Shaping a minibinder for a Salibacter protein

The target is a carboxypeptidase regulatory-like domain-containing protein from Salibacter, possibly just one domain of it.

Target sequence: MKRLKISILALAGAAMIFASCEKDDPKEVNVTSSATITGNVQAQLDLRNDTNFVTNLENVEGVNIYARISTADLTTNVDPNFNYPSKVYKATTDADGNYELNVKAGSKTVAVEIYGDEFKRDVVLDSNNNTQSVNFSMMTDSITVTHQQTKIYDIVYQ

Starting binder, 63 residues: DSLRERIRRRIRRAIREFRRFLRRQGIHNARLRAIIRIDPGFRFAIIYVEVRGEMYRIRVPLQ

Backbone model:
Amino acid sequence: MKRLKISILALAGAAMIFASCEKDDPKEVNVTSSATITGNVQAQLDLRNDTNFVTNLENVEGVNIYARISTADLTTNVDPNFNYPSKVYKATTDADGNYELNVKAGSKTVAVEIYGDEFKRDVVLDSNNNTQSVNFSMMTDSITVTHQQTKIYDIVYQ
Amino acid sequence: DSLRERIRRRIRRAIREFRRFLRRQGIHNARLRAIIRIDPGFRFAIIYVEVRGEMYRIRVPLQ
């Protein structure tokens, strides 16, 4: 009688070992919230009537702007030895040079790397409307967001 | 061990780790569309991976 009870307790211990395997893996947060990054993209596309050192900026349509975040910023119990992939979001500027990016963000601070594609545009040089094709680029920058936040981020290409 | 073989091995490991990342989120047997860019100086590789309409980027050290 007592030996059978001890054997039953050993079987219960084996079941406890089996159940512990379900909790070994780090759990990624299933983030359903987002943050908004929005702004205007400009470049110097028109040099006409420049009498001194006046810089005129024009809105740029059709430019691809990206936001990159680490999935570690979306994760509770981050594994420091794991190479967390990034998520990449893309927006294209509209006719007014405006863009909007909606990035996943929870309650943790999310570091957002912002960058955009190089592009070429004809630059108007003078009052005779002579033009030159110029290549434009931007520096990569970093901002932070949390869920339901809206950040305004204006970009000037050079 | 050639540079090419080291690069292949590190890329294979990165893809295995990425599939583990996907499985932890309940994504199994998903089709991956990947483009691999190797730094001209061979310091790192960048893997751009599309999975179910979402774009991921993996930086893989090569040194």

The site combines a strand, nearby loops and a short stretch of helix. The binder's third strand pairs with the target's S86 and V88 through backbone hydrogen bonds, while its first helix lays F18 and F21 over a patch formed by the target's T71, F82 and P85.

All structures and binding changes here are computational predictions, not observations. Each design makes replacements in the binder and is compared with the baseline, the best design so far.

Problem. Is R to Q at position 24, with Y to W at position 56, a predicted upgrade?

Solution. Yes, an upgrade, and the new baseline. On the binder's strand, W56 keeps tyrosine's contacts with the target's P85 and K87, and its larger ring also reaches T71. On the helix, Q24 gives up the target's P26 and only grazes D24, while neighboring Q25 gains a hydrogen bond to the target's V29 backbone. Either replacement could be responsible.

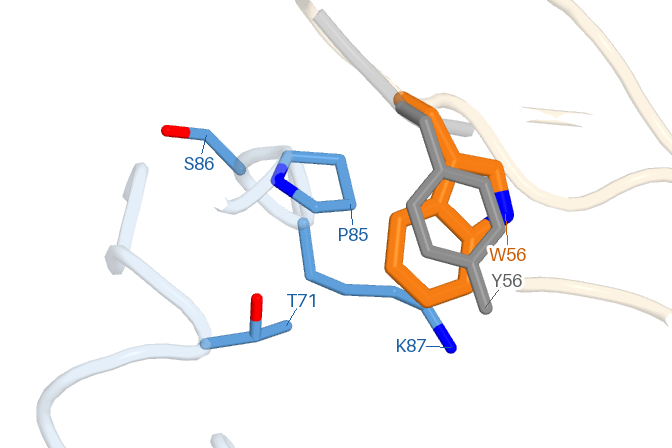
Y to W at position 56, with the old side chain gray, the new one orange and the target's T71, P85, S86 and K87 blue. Each close-up shows one of several predicted models, with close polar atoms joined by dashes; only those that persist from model to model count as bonds in the text.

Problem. In deciding what to keep, should we expect E to K at position 54, with M to T at position 55, to weaken binding?

Solution. Yes, greatly. The binder's E54 forms a salt bridge with the target's K87, and M55 lies against V88. The variant has no reliable pose, but lysine facing lysine plausibly repels, and threonine offers less nonpolar surface.

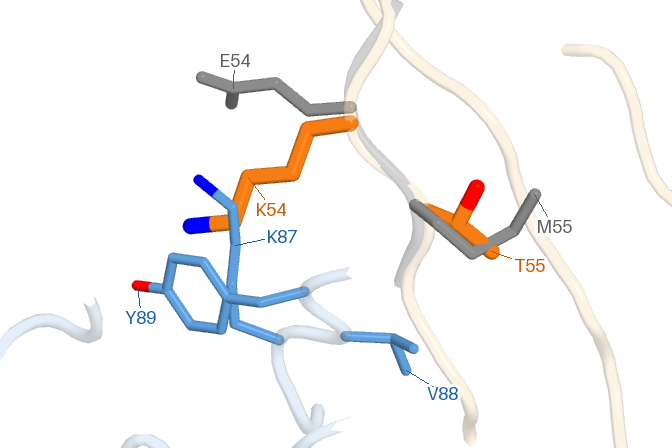
E to K at position 54 and M to T at position 55, overlaid on the earlier pose beside the target's K87, V88 and Y89.

Problem. Is the design with Q to E at position 24 and E to T at position 54 predicted to be the better binder?

Solution. No, it is predicted worse. Its placement is uncertain. Threonine cannot form the salt bridge with the target's K87, and E24 may put a negative charge near the target's D24.

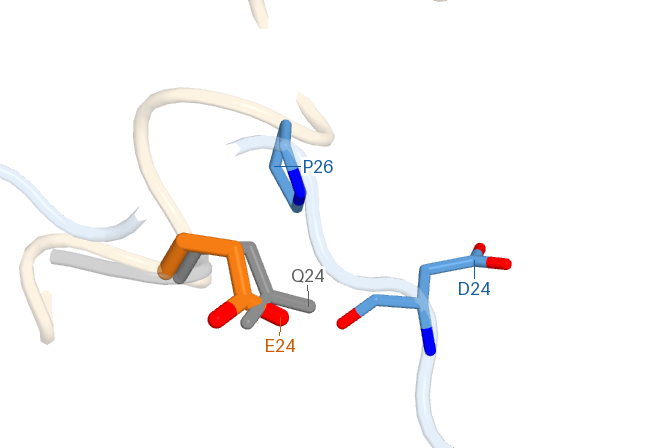
Q to E at position 24, overlaid on the earlier pose near the target's D24 and P26.

Problem. Is F to W at position 18, with R to F at position 57, a predicted upgrade?

Solution. No, a large downgrade, with no trustworthy pose. The binder's F18 rests on the target's P85, where tryptophan may be too bulky. Phenylalanine at 57 removes a positive charge next to the target's R68, but has no polar group to offer it. Their effects cannot be separated.

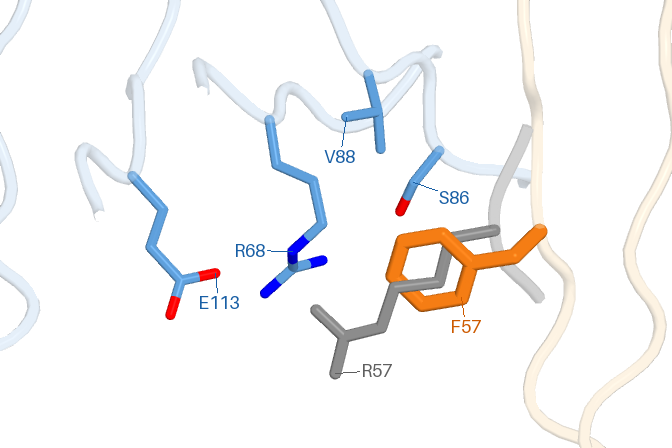
R to F at position 57, with the target's R68, S86, V88 and E113.

Problem. Should we expect M to W at position 55, with W to Y at position 56, to bind worse than the baseline?

Solution. Yes, worse, and no dependable pose emerges. The binder's M55 sits where the backbones pair at the target's V88, and a rigid double ring may fit poorly there. The smaller Y56 may also fall short of the target's T71.

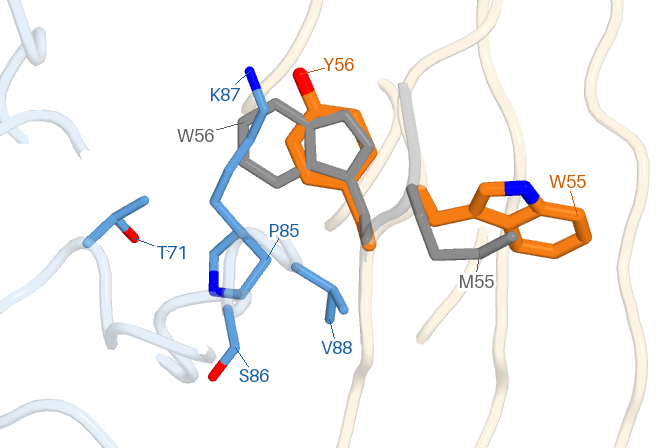
M to W at position 55 and W to Y at position 56, overlaid on the earlier pose with the target's T71 and P85 through V88.

Problem. Is the design with R to Q at position 20 and E to T at position 54 predicted to bind better?

Solution. No, it is predicted far worse and cannot be placed reliably. The binder's R20, on the helix, has no lasting target contact, whereas E54 pairs with the target's K87. Suspicion falls on position 54, though it never changes alone.

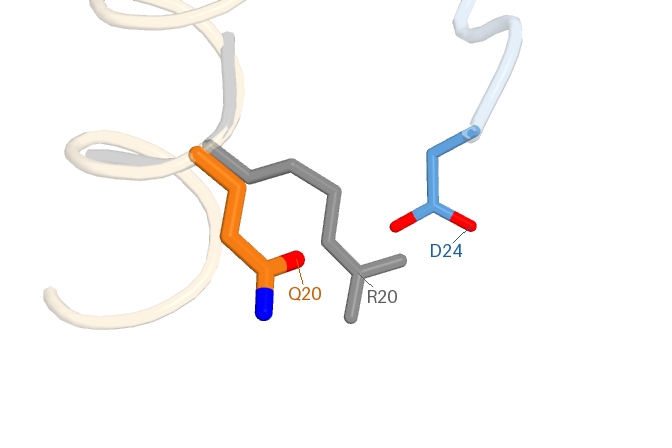
R to Q at position 20, overlaid on the earlier pose near the target's D24.

Problem. Is M to L at position 55, with W to Y at position 56, a predicted upgrade?

Solution. No, more of a sidegrade, so the baseline stays. L55 preserves the backbone pairing and side-chain contact with the target's V88. Y56 retains the target's P85 and K87 but loses T71, and the pose shifts, costing the binder's Q25 its hydrogen bond. The earlier design with Y56 differs only in having W55, so leucine appears to suit position 55 better than tryptophan.

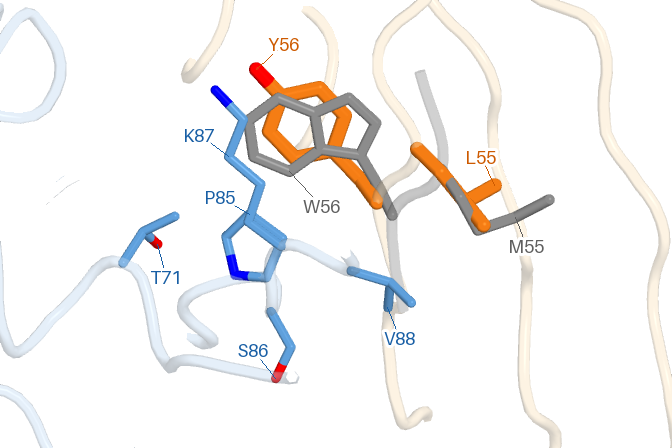
M to L at position 55 and W to Y at position 56, with the target's T71 and P85 through V88.

Problem. Would we expect F to L at position 21 to weaken binding?

Solution. Yes, severely. The binder's F21 reaches from the helix to the target's V29, T71, F82 and P85. With leucine, no convincing pose is found. Being nonpolar is apparently not enough: the patch seems to need a broad ring to span it.

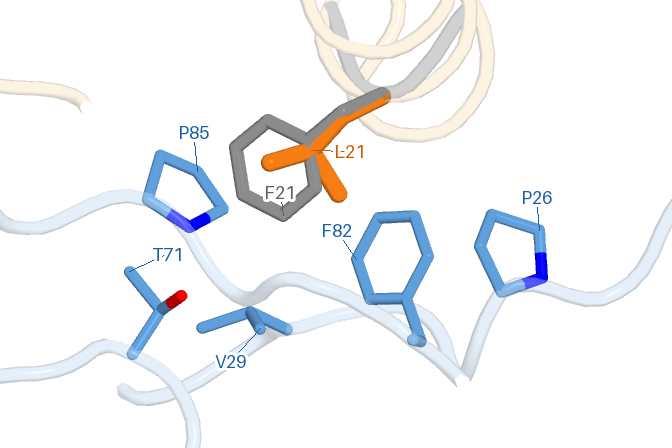
F to L at position 21, overlaid on the earlier pose among the target's P26, V29, T71, F82 and P85.

Problem. Is the design with W to E at position 56 predicted to be the better binder?

Solution. No, it is predicted far worse, and its pose is unresolved. Glutamate might seem a good partner for the target's K87, but W56 also covers the target's T71 and P85. Trading that ring for a charge probably sacrifices a nonpolar contact that tyrosine largely preserves.

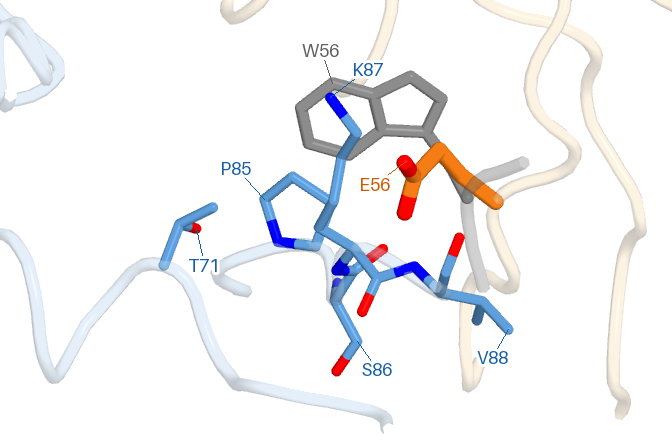
W to E at position 56, overlaid on the earlier pose with the target's T71 and P85 through V88.

Problem. Is R to Q at position 57 a predicted upgrade?

Solution. Yes, an upgrade, and it is carried forward. The binder's R57 holds a positive charge close to the target's R68. Neutral Q57 instead hydrogen bonds to the target's R68 and Y115, touches V88 and keeps the backbone pairing with S86. Relieving repulsion while adding polar partners likely explains the gain, even though the shifted pose loses the hydrogen bond from the binder's Q25.

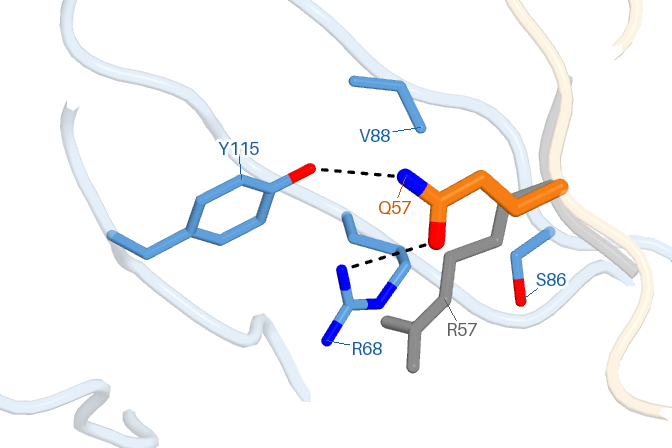
R to Q at position 57, with the old binder overlaid on the new pose beside the target's R68, S86, V88 and Y115.

Problem. Should we expect Q to R at both positions 24 and 57 to bind worse than the baseline?

Solution. Yes, worse. In a shifted pose, R24 trades contacts with the target's P26, K27 and E28 for a salt bridge with D25. R57 loses glutamine's side-chain hydrogen bonds and again faces the target's R68. The new salt bridge apparently cannot make up the difference.

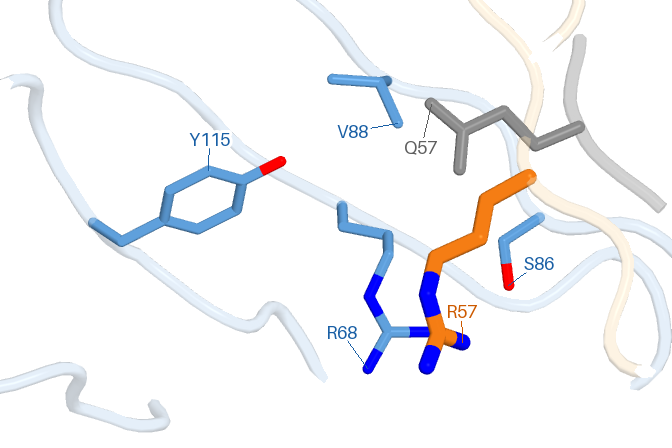
Q to R at position 57, with the target's R68, S86, V88 and Y115.

Problem. Is the design with R to Y at position 4 predicted to bind better?

Solution. No, it is predicted comparable and is not kept. Neither side chain, near the start of the helix, holds a steady target contact. The pose moves and the binder's Q24 leaves the target's P26, with little apparent consequence.

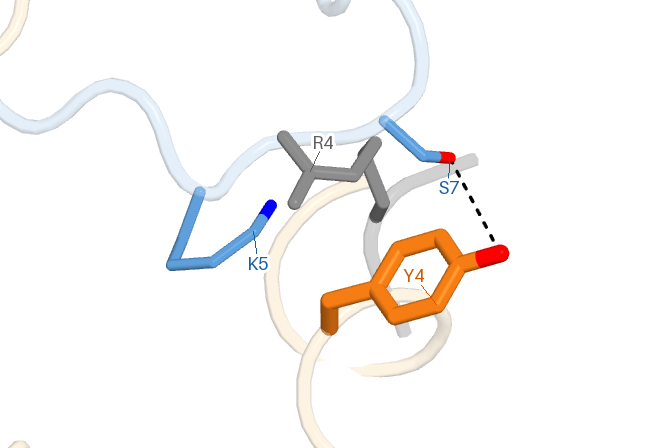
R to Y at position 4, with the target's K5 and S7.

Problem. Is Q to N at position 25, with M to L at position 55, a predicted upgrade?

Solution. Yes, and both enter the baseline. Where Q25 leans on the target's V29, the shorter N25 hydrogen bonds to the loop backbone at K27 and V29. L55 keeps the target's V88 but drops Y66. The new bonds are a plausible cause, though not isolated. The pose shifts and the binder's E54 loses its salt bridge, so that bridge appears dispensable here.

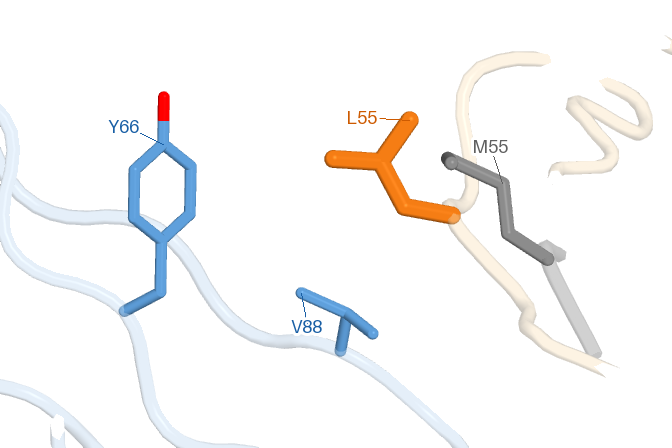
M to L at position 55, with the target's Y66 and V88.

Problem. Would we expect Q to R at position 57, with R to F at position 59, to weaken binding?

Solution. Yes, greatly. The pose shifts, and R57 exchanges hydrogen bonds to the target's R68 and Y115 for a like-charge encounter with R68. F59 retains the bond to the target's N83, which uses the binder's backbone. The contacts point toward position 57, without clearing 59.

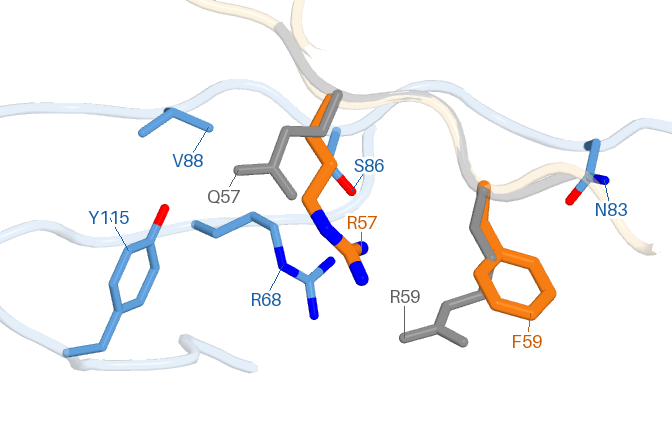
Q to R at position 57 and R to F at position 59, with the target's R68, N83, S86, V88 and Y115.

Problem. Is the design with F to L at position 44 and Q to R at position 57 predicted to be the better binder?

Solution. No, it is predicted far worse. Position 44, on the binder's second strand, has no lasting target contact either way, though it could affect folding. R57 again sits by the target's R68, the likely liability. In the altered pose, the binder's E54 regains its salt bridge, while N25 loses its bond to the target's K27.

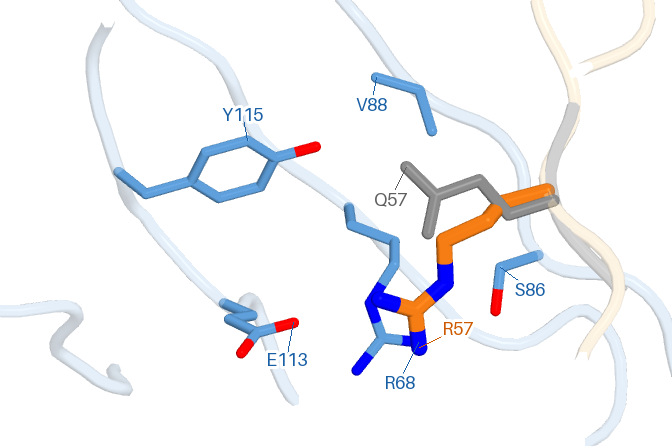
Q to R at position 57, with the target's R68, S86, V88, E113 and Y115.

Problem. Is Q to A at position 24, with R to K at position 43, a predicted upgrade?

Solution. Yes, an upgrade, and both are kept. The binder's Q24 only brushes the target's D25, K27 and E28, whereas A24 settles against K27. Alanine favors helices and may let the target's loop approach more closely. Position 43, in a binder loop, makes no steady target contact, but its share is unknown.

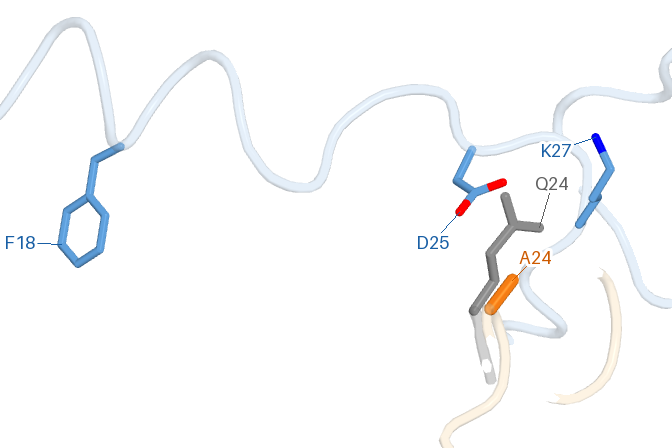
Q to A at position 24, with the target's F18, D25 and K27.

Problem. Should we expect F to Y at position 21, with L to K at position 55, to bind worse than the baseline?

Solution. Yes, far worse. Y21 touches the same target residues as phenylalanine, and K55 still pairs with the target's V88. The pose shifts, position 55 loses the target's K90, and the binder's W56 loses the target's S86. These changes hardly explain so large a drop. A buried hydroxyl, or a positive charge near the target's lysines, may be costly.

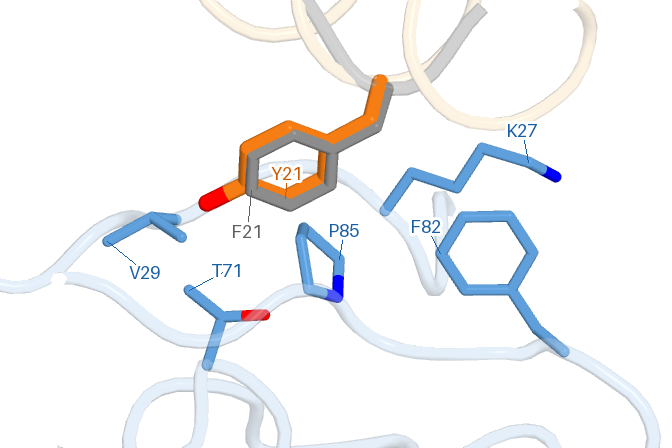
F to Y at position 21, among the target's K27, V29, T71, F82 and P85.

Problem. Is the design with R to E at position 20 and A to P at position 30 predicted to bind better?

Solution. Yes, it is predicted better and becomes the baseline. R20 scarcely reaches the target's K27, while E20 rests against it. Opposite charges may help, although no salt bridge is modelled. P30 has no steady target contact but could stiffen its binder loop, so credit is uncertain. The pose shifts, and the binder's N25 loses its packing against the target's V29 while retaining its hydrogen bonds.

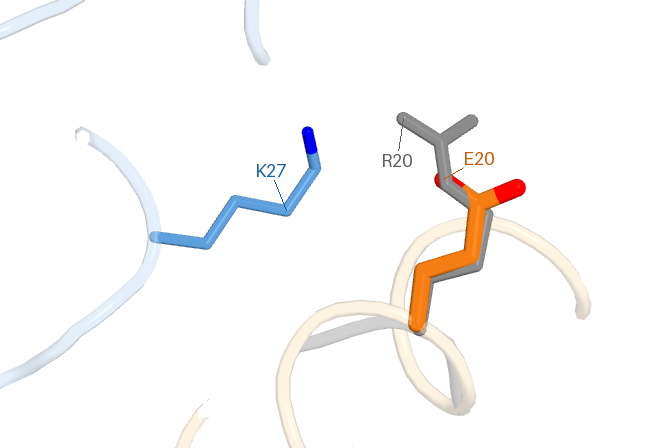
R to E at position 20, beside the target's K27.

This last design is the best overall, with a confidently modelled interface and far better predicted binding than the start. It carries E20, A24, N25, P30, K43, L55, W56 and Q57.

Final binder: DSLRERIRRRIRRAIREFREFLRANGIHNPRLRAIIRIDPGFKFAIIYVEVRGELWQIRVPLQ

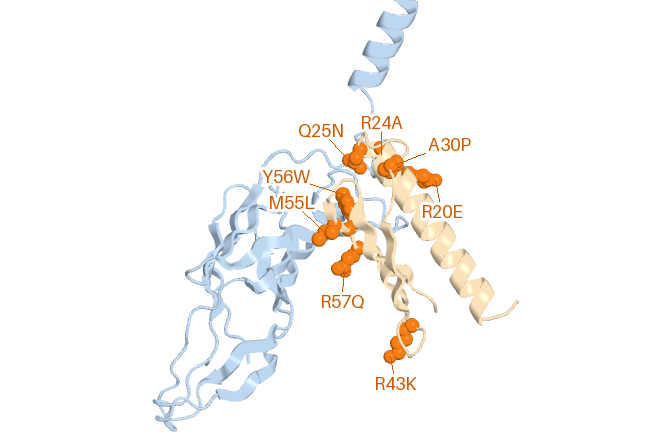
The final complex, with the target pale blue, the binder pale orange and side chains that differ from the start as orange spheres.

The predictions favor a binder that pairs its strand with the target's S86 and V88 and covers the T71, F82 and P85 patch with aromatic rings. On the binder's strand, they favor leucine or methionine at 55, tryptophan or perhaps tyrosine at 56, and neutral, hydrogen-bonding glutamine at 57, facing the target's R68 and Y115. Glutamate is the safest choice at 54, even without a constant salt bridge.

On the binder's helix, they favor phenylalanine at 21, supported by the original E17 and F18. Toward the target's K27 to V29 loop, they lean to glutamate at 20, alanine at 24 and asparagine at 25, though each arrived with another replacement. The clearest things to avoid are leucine at 21, glutamate at 56 and arginine at 57. Tyrosine at 21 and tryptophan, threonine or lysine at 55 are also suspect, on evidence from paired replacements only.